A binder for this site on the DUF5067 domain-containing protein from Holdemania had to cover a chemically mixed surface. On the helical part of the site, methionine and tyrosine side chains lay among threonines and glutamine, while the adjoining loops offered both greasy side chains and backbone groups able to hydrogen bond. Burying nonpolar surface is generally favorable, but stripping water from a polar group has a cost unless a new partner takes its place.

Target sequence: MRRQILCLMAAALLLISGCSKKDPNQISTEKMQLYTAYYKSIMDMDRFQEKSDFYDIEVVMNQLPDGTYRYYVILDNPQVAMVDVEMLVVDAAVDYLQTSVIAPSVGLLENEDYSLIPNQVYPELGYVKGLMASGETSSPTISLNVMVLWKDYAKLKETREYLQLTGDFVNQSATPEAEPQTEGAHDDLPIEDEDDSE

Starting design, an 84-residue minibinder: MSLREQLREYVKEVGFDPKVGEAFIDALIEVAKNPALKEKKSDKEIFLEIVEKHKVEDKDKALEIFFLFKFMVSYYAENGYSLN

A model of the two together, with the target as the first chain:
Amino acid sequence: MRRQILCLMAAALLLISGCSKKDPNQISTEKMQLYTAYYKSIMDMDRFQEKSDFYDIEVVMNQLPDGTYRYYVILDNPQVAMVDVEMLVVDAAVDYLQTSVIAPSVGLLENEDYSLIPNQVYPELGYVKGLMASGETSSPTISLNVMVLWKDYAKLKETREYLQLTGDFVNQSATPEAEPQTEGAHDDLPIEDEDDSE
Amino acid sequence: MSLREQLREYVKEVGFDPKVGEAFIDALIEVAKNPALKEKKSDKEIFLEIVEKHKVEDKDKALEIFFLFKFMVSYYAENGYSLN
Repeated sequence: MRRQILCLMAAALLLISGCSKKDPNQISTEKMQLYTAYYKSIMDMDRFQEKSDFYDIEVVMNQLPDGTYRYYVILDNPQVAMVDVEMLVVDAAVDYLQTSVIAPSVGLLENEDYSLIPNQVYPELGYVKGLMASGETSSPTISLNVMVLWKDYAKLKETREYLQLTGDFVNQSATPEAEPQTEGAHDDLPIEDEDDSE
Repeated sequence: MSLREQLREYVKEVGFDPKVGEAFIDALIEVAKNPALKEKKSDKEIFLEIVEKHKVEDKDKALEIFFLFKFMVSYYAENGYSLN
């Protein structure tokens, strides 16, 4: 009894101190532990799918002024309620013991939680139309190993999928001209703001 | 709290050898401040040298901690935060 009370009081004091020492950019070790565990699960996965029955996912590439490329992984069109979505995107060619680059992610390293719920967009609740993560590469092609994880409405069941996706700047259909500046949640996808029914 | 303090606190929390933890922290921050050092010695070589020097028994736990610290340092470096 007294030990639990002391732990609760200590936890409350730590929370109050944390609030008074706000550093909005400081990441908790707990979040980085989760990132690291997910990264390792992608590296250890031996079976990837090319698409999902539960959502759409695609890779789009742009060429940057310096001749390098930026790739975008776009997740949208949920067919089921996807609560608290987490996505991690790992370049399949990168040796993670050799790289210092943080892999693109959404819903994982930031403080916000995002959900994709069919026909429900309420940004103040984190219910968004789609999610996007992006990174850079020197090659016009890329192979990406992606993990997507979400919970059901009741948050009782967790679903996790591993996908292998490719980007190919030369052979993709339309190259987006607009540079998506905001990683994470979007109320609208970058290329559909003007409603073209094409 | 500084990055070093945060990492040292984690070493204490998980009961990891503080000498090994400090060696990881120092090596990873040094490489982040001087990226050219990676051309001389990879992160894998840094890990192996430290665990061999300190005769670390549980290399799997040490590797897990090394990757966590590597990603923490990388995150701070990418976002331009202080590495001190």

Every structure and every effect on binding described here was predicted by computation, not measured. In the starting model, the binder's helix 5 supplied most of the interface, from Phe67 to Glu78. Its helix 1 met the target around Thr29 and Gln33, and helices 3 and 4 reached the target loop at Leu97 and Gln98. Each trial applied replacements to the running best, initially the starting design. All replacements were in the binder.

## Trial 1: Lys38Thr/Phe71Tyr

Computed binding went down sharply with Lys38Thr/Phe71Tyr. Lys38, in helix 3, had hydrogen bonded to the backbone of target Gln98, and Phe71, in helix 5, had nestled among target Met32, Tyr35, Thr36, Tyr39 and Ile102. The variant could not be placed reliably, so its contacts were unknown. A hydroxyl may have been costly in those largely nonpolar surroundings, or threonine may have been too short to reach the loop.

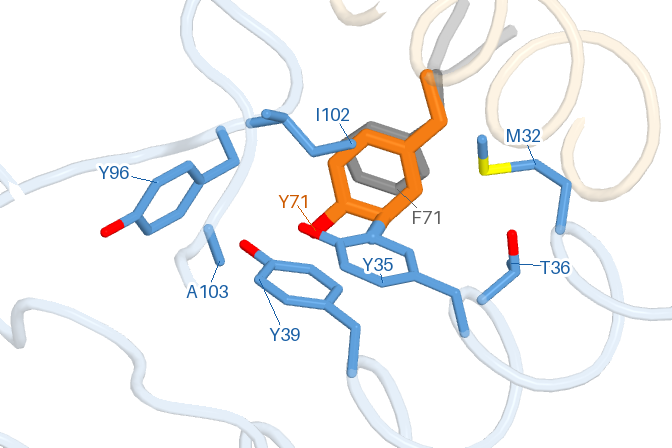
Phe71Tyr, with the old side chain in gray, the new one in orange, and target residues including Met32, Tyr35, Tyr39 and Ile102 in blue. These views use one predicted model apiece and draw its polar contacts as dashes; the discussion ignores those that don't recur across predictions.

## Trial 2: Phe71Gln/Tyr81Phe

Phe71Gln/Tyr81Phe scored far below the running best. Again the model settled on no dependable arrangement. Tyr81, in a binder loop, had rested against target Asn25 and lost only its hydroxyl. The larger chemical change was at position 71, where a polar amide plausibly suited target Met32 and Ile102 poorly, although the two effects could not be separated.

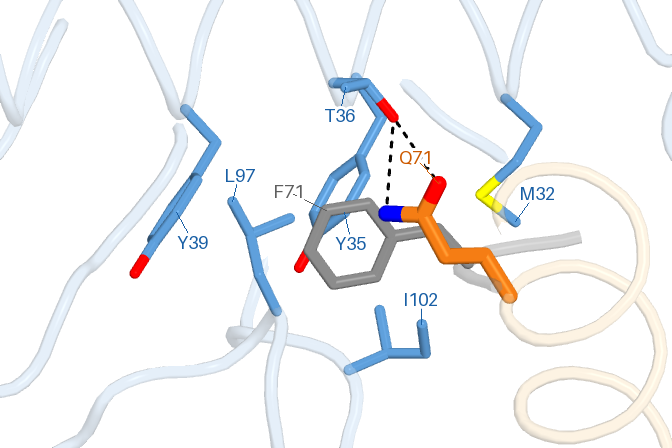
Phe71Gln among target Met32, Tyr35, Thr36, Tyr39, Leu97 and Ile102.

## Trial 3: Phe67Tyr/Phe71Val

With Phe67Tyr/Phe71Val, predicted affinity was about the same, and the starting design was kept. The binder shifted on the target. Phe67 had lain against target Tyr96 and Leu97, whereas Tyr67 met Thr36, Tyr39 and Tyr96, and Val71 retained only target Tyr35. Binder Leu63 and Phe66 picked up target Leu97, while helix 1 lost hydrogen bonds to target Ile27 and Gln33. Gains and losses may have balanced, which suggested that the ring at 71 was dispensable in this combination.

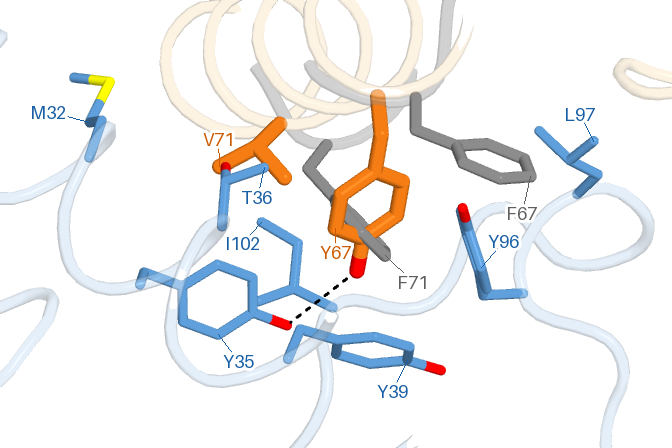
Phe67Tyr/Phe71Val with target Tyr35, Thr36, Tyr39, Tyr96 and Leu97.

## Trial 4: Lys38Arg/Phe71Gln

Lys38Arg/Phe71Gln came out behind in the prediction. Arg38 kept the positive charge but leaned on target Ser100 instead of bonding to the Gln98 backbone. Gln71 held on to target Met32 and Tyr35 but not Thr36, Tyr39 or Ile102, and binder Ser74 and Glu78 also let go of that isoleucine. Poorer coverage of nonpolar surface and the missing hydrogen bond were both plausible causes.

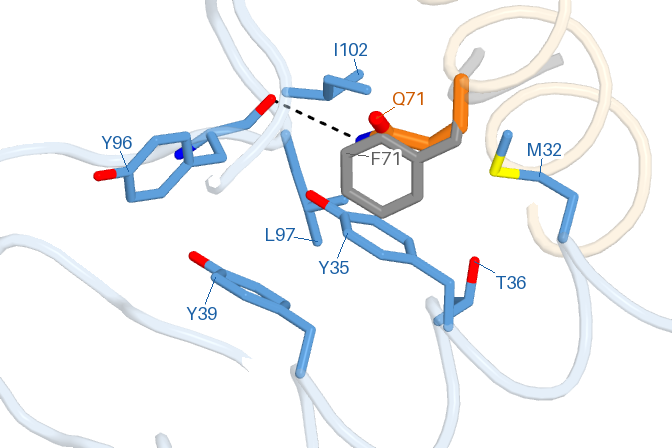
Phe71Gln beside target Met32, Tyr35, Tyr39, Tyr96 and Ile102.

## Trial 5: Tyr10Trp/Lys38Glu

Predicted affinity was lower for Tyr10Trp/Lys38Glu. In helix 1, Trp10 did what tyrosine had done, lying against target Thr29 and Gln33 and hydrogen bonding to the latter. Glu38 made no lasting contact. This pointed tentatively to position 38, since a carboxylate cannot donate a hydrogen bond to a backbone carbonyl as lysine can.

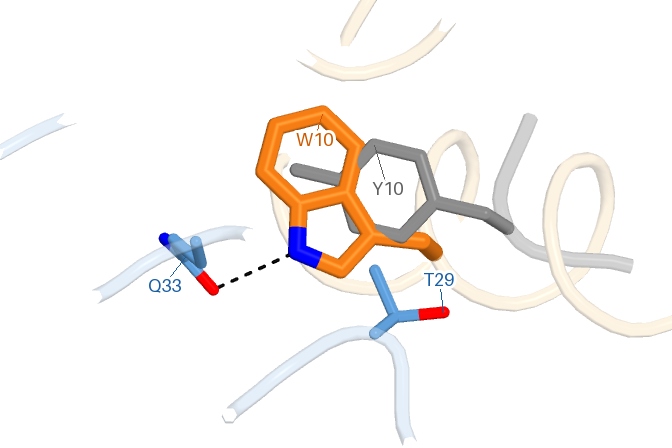
Tyr10Trp next to target Thr29 and Gln33.

## Trial 6: Phe67Ile/Met72Arg

Phe67Ile/Met72Arg fell far behind the running best in the prediction, and no trustworthy complex emerged. Met72, in helix 5, had covered target Ile27 and Met32, a greasy patch likely to disfavor arginine's charge. Isoleucine at 67 also removed the ring beside target Tyr96 and Leu97, so either change could have contributed.

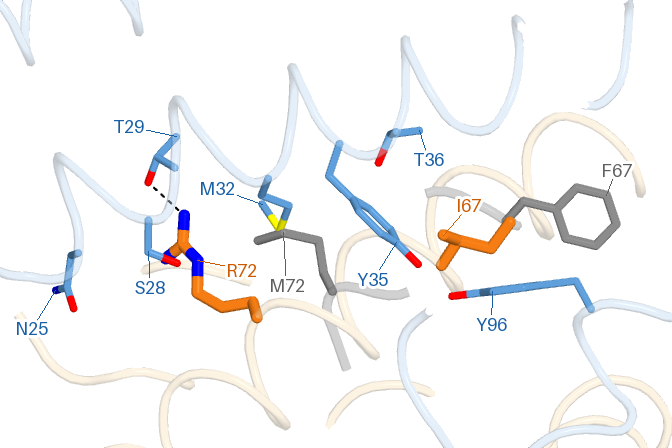
Phe67Ile/Met72Arg with target Thr29, Met32, Tyr35, Thr36 and Tyr96.

## Trial 7: Phe71Tyr/Glu78Ser

For Phe71Tyr/Glu78Ser, computed binding dropped steeply, and the binder's placement was uncertain. Glu78 had touched target Val101 and Ile102 and hydrogen bonded to the Ile102 backbone, which serine might not reach. Tyrosine at 71 had now fared badly with different partner replacements, adding to the suspicion about its hydroxyl without isolating it.

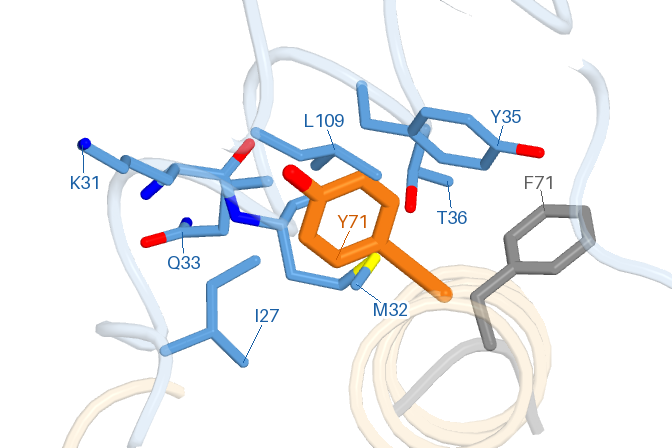
Phe71Tyr, with the variant laid onto the earlier design's pose, near target Ile27, Met32, Tyr35 and Thr36.

## Trial 8: Asp43Asn/Ser74Leu

Asp43Asn/Ser74Leu scored above the starting design and became the running best. Asp43, in helix 4, had only grazed target Leu97 and Thr99. Asn43 lay against Leu97 and hydrogen bonded to its backbone, while its own backbone bonded to target Gln98. Unlike aspartate, asparagine has a side-chain donor, which probably suited this loop.

In helix 5, Leu74 gave up serine's hydrogen bond to the target Ser100 backbone and settled against Ser100 and Ile102. Binder Phe71 also gained target Tyr96 and Thr99. The improvement could have come from the new hydrogen bonds, the added nonpolar contact or both.

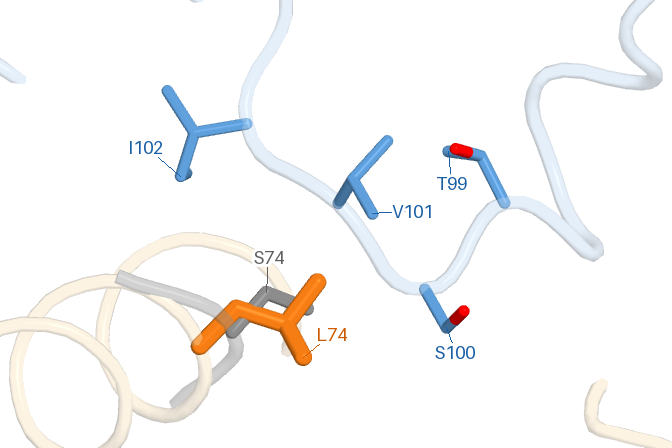
Ser74Leu alongside target Thr99, Ser100, Val101 and Ile102.

## Trial 9: Gln6Val/Lys44Val

Predicted affinity was much lower with Gln6Val/Lys44Val. In the running best, Gln6 in helix 1 only brushed target Ile27, Ser28 and Thr29, and Lys44 in helix 4 lay against target Leu97. These modest contacts did not explain so large a loss, and the variant gave no reliable complex to inspect. Valine's low preference for helices may have mattered.

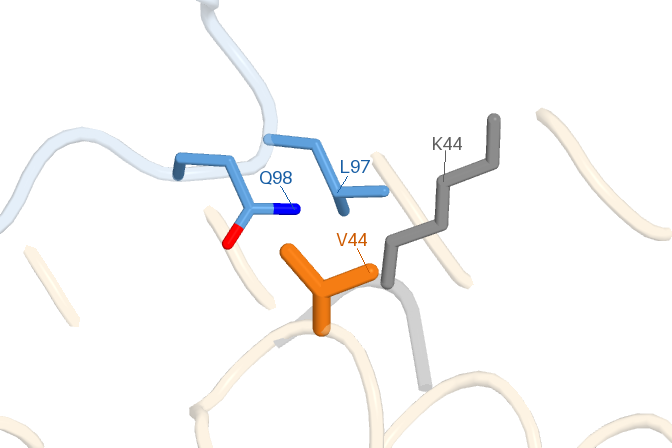
Lys44Val near target Leu97 and Gln98, with the variant superimposed on the earlier design's pose.

## Trial 10: Lys38Tyr/Leu68His

Lys38Tyr/Leu68His sent computed binding far down. Lys38 had been resting on target Ser100 in the running best, and Tyr38 found no stable partner. His68, in helix 5, kept leucine's neighbors, target Met32 and Gln33, but binder Tyr10 lost its hydrogen bond to that glutamine. A polar ring may have been a poor match for the methionine, though the loss at 38 could also have been responsible.

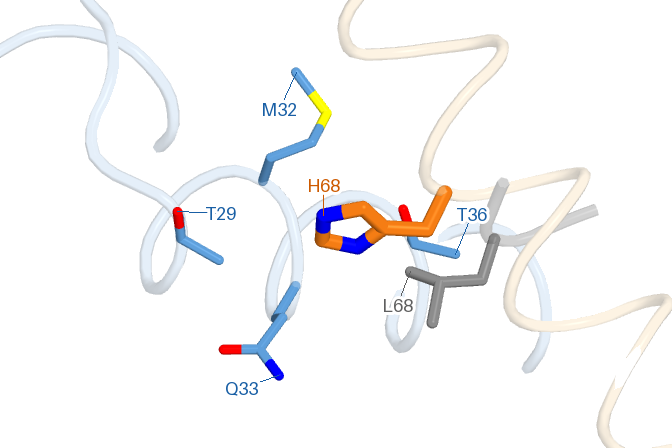
Leu68His with target Thr29, Met32, Gln33 and Thr36.

## Trial 11: Ser42Thr/Ser82Asp

Ser42Thr/Ser82Asp came out ahead in the prediction, and both replacements were carried forward. Each sat in a binder loop. Thr42 skimmed target Gln98 just as serine had, and position 82 had no persistent target contact before or after. The contacts did not account for the gain.

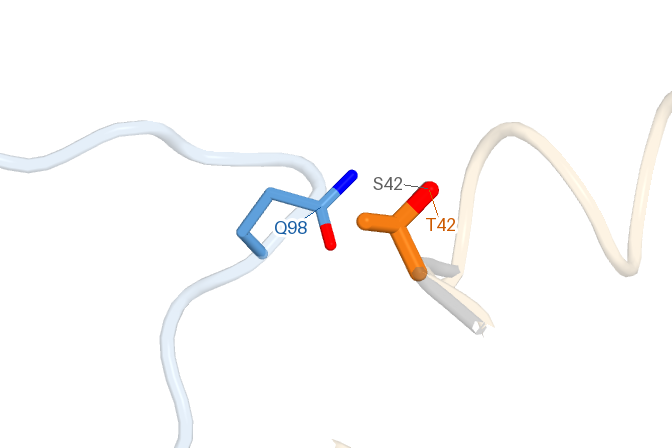
Ser42Thr beside target Gln98, with the old binder laid onto the new pose.

## Trial 12: Lys70Leu/Phe71Ala

Computed binding went up greatly with Lys70Leu/Phe71Ala, which became the running best. Lys70, in helix 5, had hydrogen bonded to the backbone of target Tyr96, Leu97 and Thr99, and Leu70 exchanged those bonds for nonpolar contact with Leu97. Ala71 kept only target Met32 and Tyr35 from phenylalanine's broad footprint.

Nearby, binder Leu63 joined in on target Leu97, Phe67 left that leucine and gained target Thr36, and Thr42 closed on target Gln98. A small residue at 71 may have let the helix seat differently while leucines gathered around the target's Leu97. Neither replacement was tested alone, so the credit belonged to the pair.

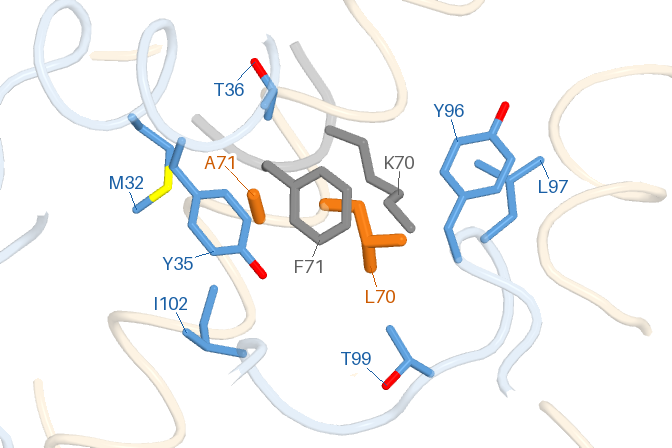
Lys70Leu/Phe71Ala among target Met32, Tyr35, Tyr96, Leu97 and Thr99.

## Trial 13: Leu68Pro/Leu74Tyr

Leu68Pro/Leu74Tyr scored far below the running best. Pro68 touched target Thr36 in place of Met32 and Gln33. Leu74 had by now spanned the target loop from Thr99 to Ile102, but Tyr74 met only Ser100, and binder Lys38 and Asn43 lost their hydrogen bonds to target Gln98. Proline, lacking a backbone NH, probably strained helix 5, and tyrosine may have been too bulky to lie along the loop.

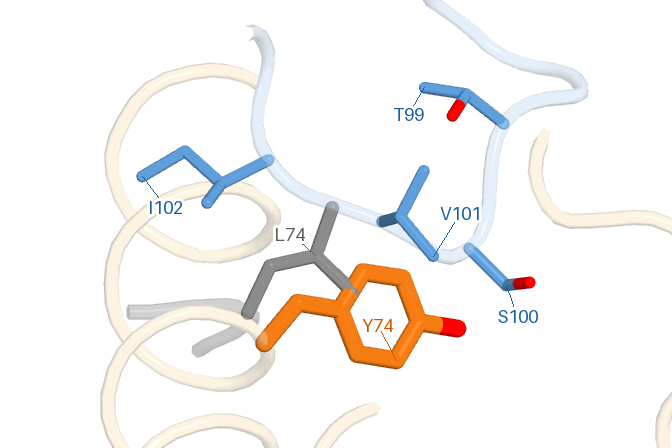
Leu74Tyr with target Thr99, Ser100, Val101 and Ile102.

## Trial 14: Phe67Met/Ala71Lys

With Phe67Met/Ala71Lys, predicted affinity was far lower. Met67 touched target Tyr96 and Leu97, giving up the ring's contact with Thr36 and Tyr39. Lys71 stretched past target Met32 and Ile102 to bond with the Tyr96 backbone, while binder Lys38, Thr42 and Asn43 each lost an interaction with target Gln98. The new bond perhaps could not repay the cost of fitting a long, charged side chain into alanine's space.

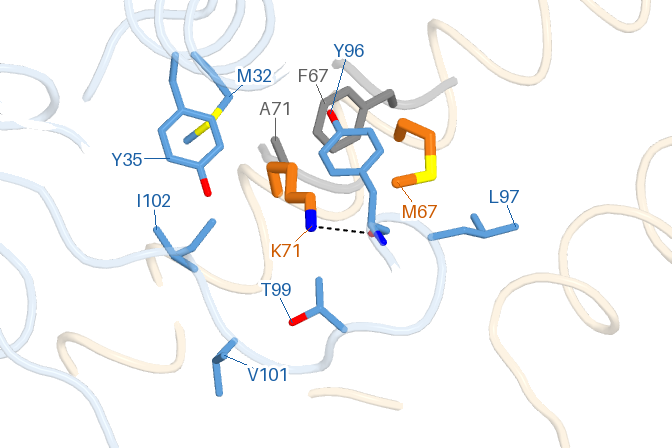
Phe67Met/Ala71Lys near target Met32, Tyr35, Tyr96, Leu97 and Ile102.

## Trial 15: Phe67Trp/Glu78Asp

Phe67Trp/Glu78Asp came out roughly level in the prediction and was not adopted. Trp67 kept target Thr36, Tyr39 and Tyr96 and extended to Lys40 and Met43. Asp78 met target Ile102, which Glu78 had by then scarcely reached, but binder Tyr75 lost that same residue. There appeared to be room for a larger ring at 67, without a net benefit in this pairing.

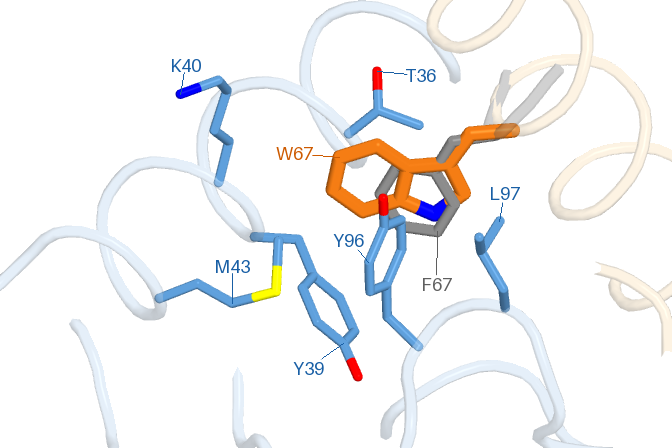
Phe67Trp with target Thr36, Tyr39, Lys40, Met43, Tyr96 and Leu97.

## Trial 16: Met72Gly/Tyr81Ala

Met72Gly/Tyr81Ala left computed binding essentially unchanged, so the running best stood. Met72 had covered target Ile27, Thr29 and Met32, whereas Gly72 hardly reached Met32, which binder Ala71 and Tyr75 also released. Ala81 gained contact with target Asn25, and binder Tyr76 hydrogen bonded to the target Ile27 backbone. These additions may have offset the lost packing.

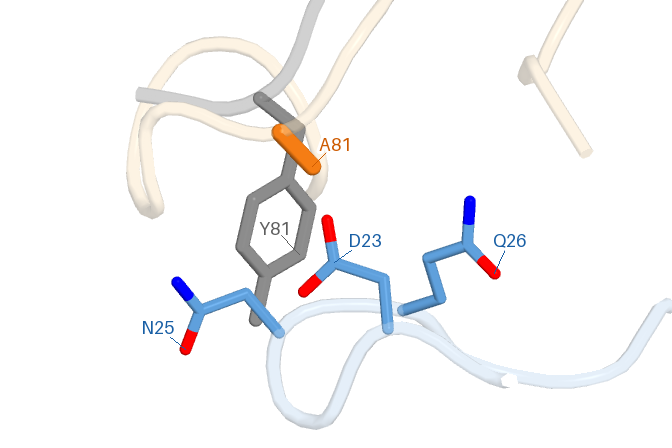
Tyr81Ala beside target Asp23, Asn25 and Gln26.

## The resulting design

The overall best was the design from trial 12, carrying Ser42Thr/Asp43Asn/Lys70Leu/Phe71Ala/Ser74Leu/Ser82Asp. Its predicted affinity was far higher than that of the start, and its interface was modelled with confidence.

Final sequence: MSLREQLREYVKEVGFDPKVGEAFIDALIEVAKNPALKEKKTNKEIFLEIVEKHKVEDKDKALEIFFLFLAMVLYYAENGYDLN

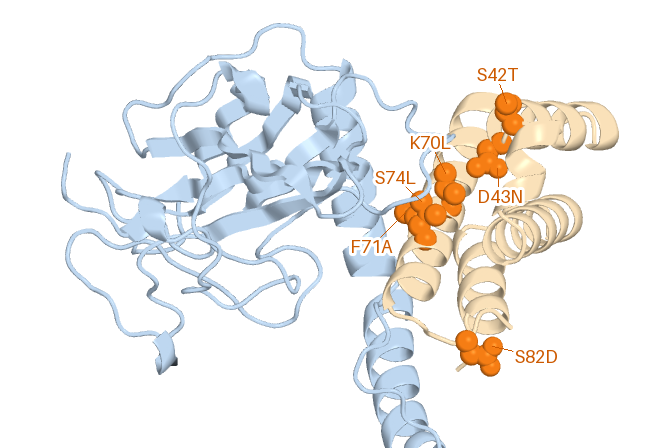
The whole final complex, with the target in pale blue, the binder in pale orange, and the side chains that differ from the start as orange spheres.

The predictions favored a mostly nonpolar face on binder helix 5. Leu63, Phe66 and Leu70 gathered around target Leu97, Leu74 lay along target Thr99 to Ile102, and Leu68, Met72 and Tyr75 covered the area around target Met32. An aromatic residue at 67 suited target Thr36, Tyr39 and Tyr96. Position 71 fared best with alanine, alongside Leu70, while every variant with tyrosine, glutamine or lysine there lost ground.

Around that face, the predictions favored polar partners for the target's polar groups: binder Gln6 for the Ile27 backbone, Tyr10 for Gln33, and Lys38 and Asn43 for the backbone at Leu97 and Gln98. Binder Thr42 and Asp82 were favored as a pair, for no clear reason. Because replacements always came in pairs, warnings about single positions remained inferences. With that caution, the predictions argued against replacing Lys38, placing polar or charged side chains at 68, 71 or 72, crowding position 74 with a ring, putting valines at 6 and 44, or introducing proline into helix 5.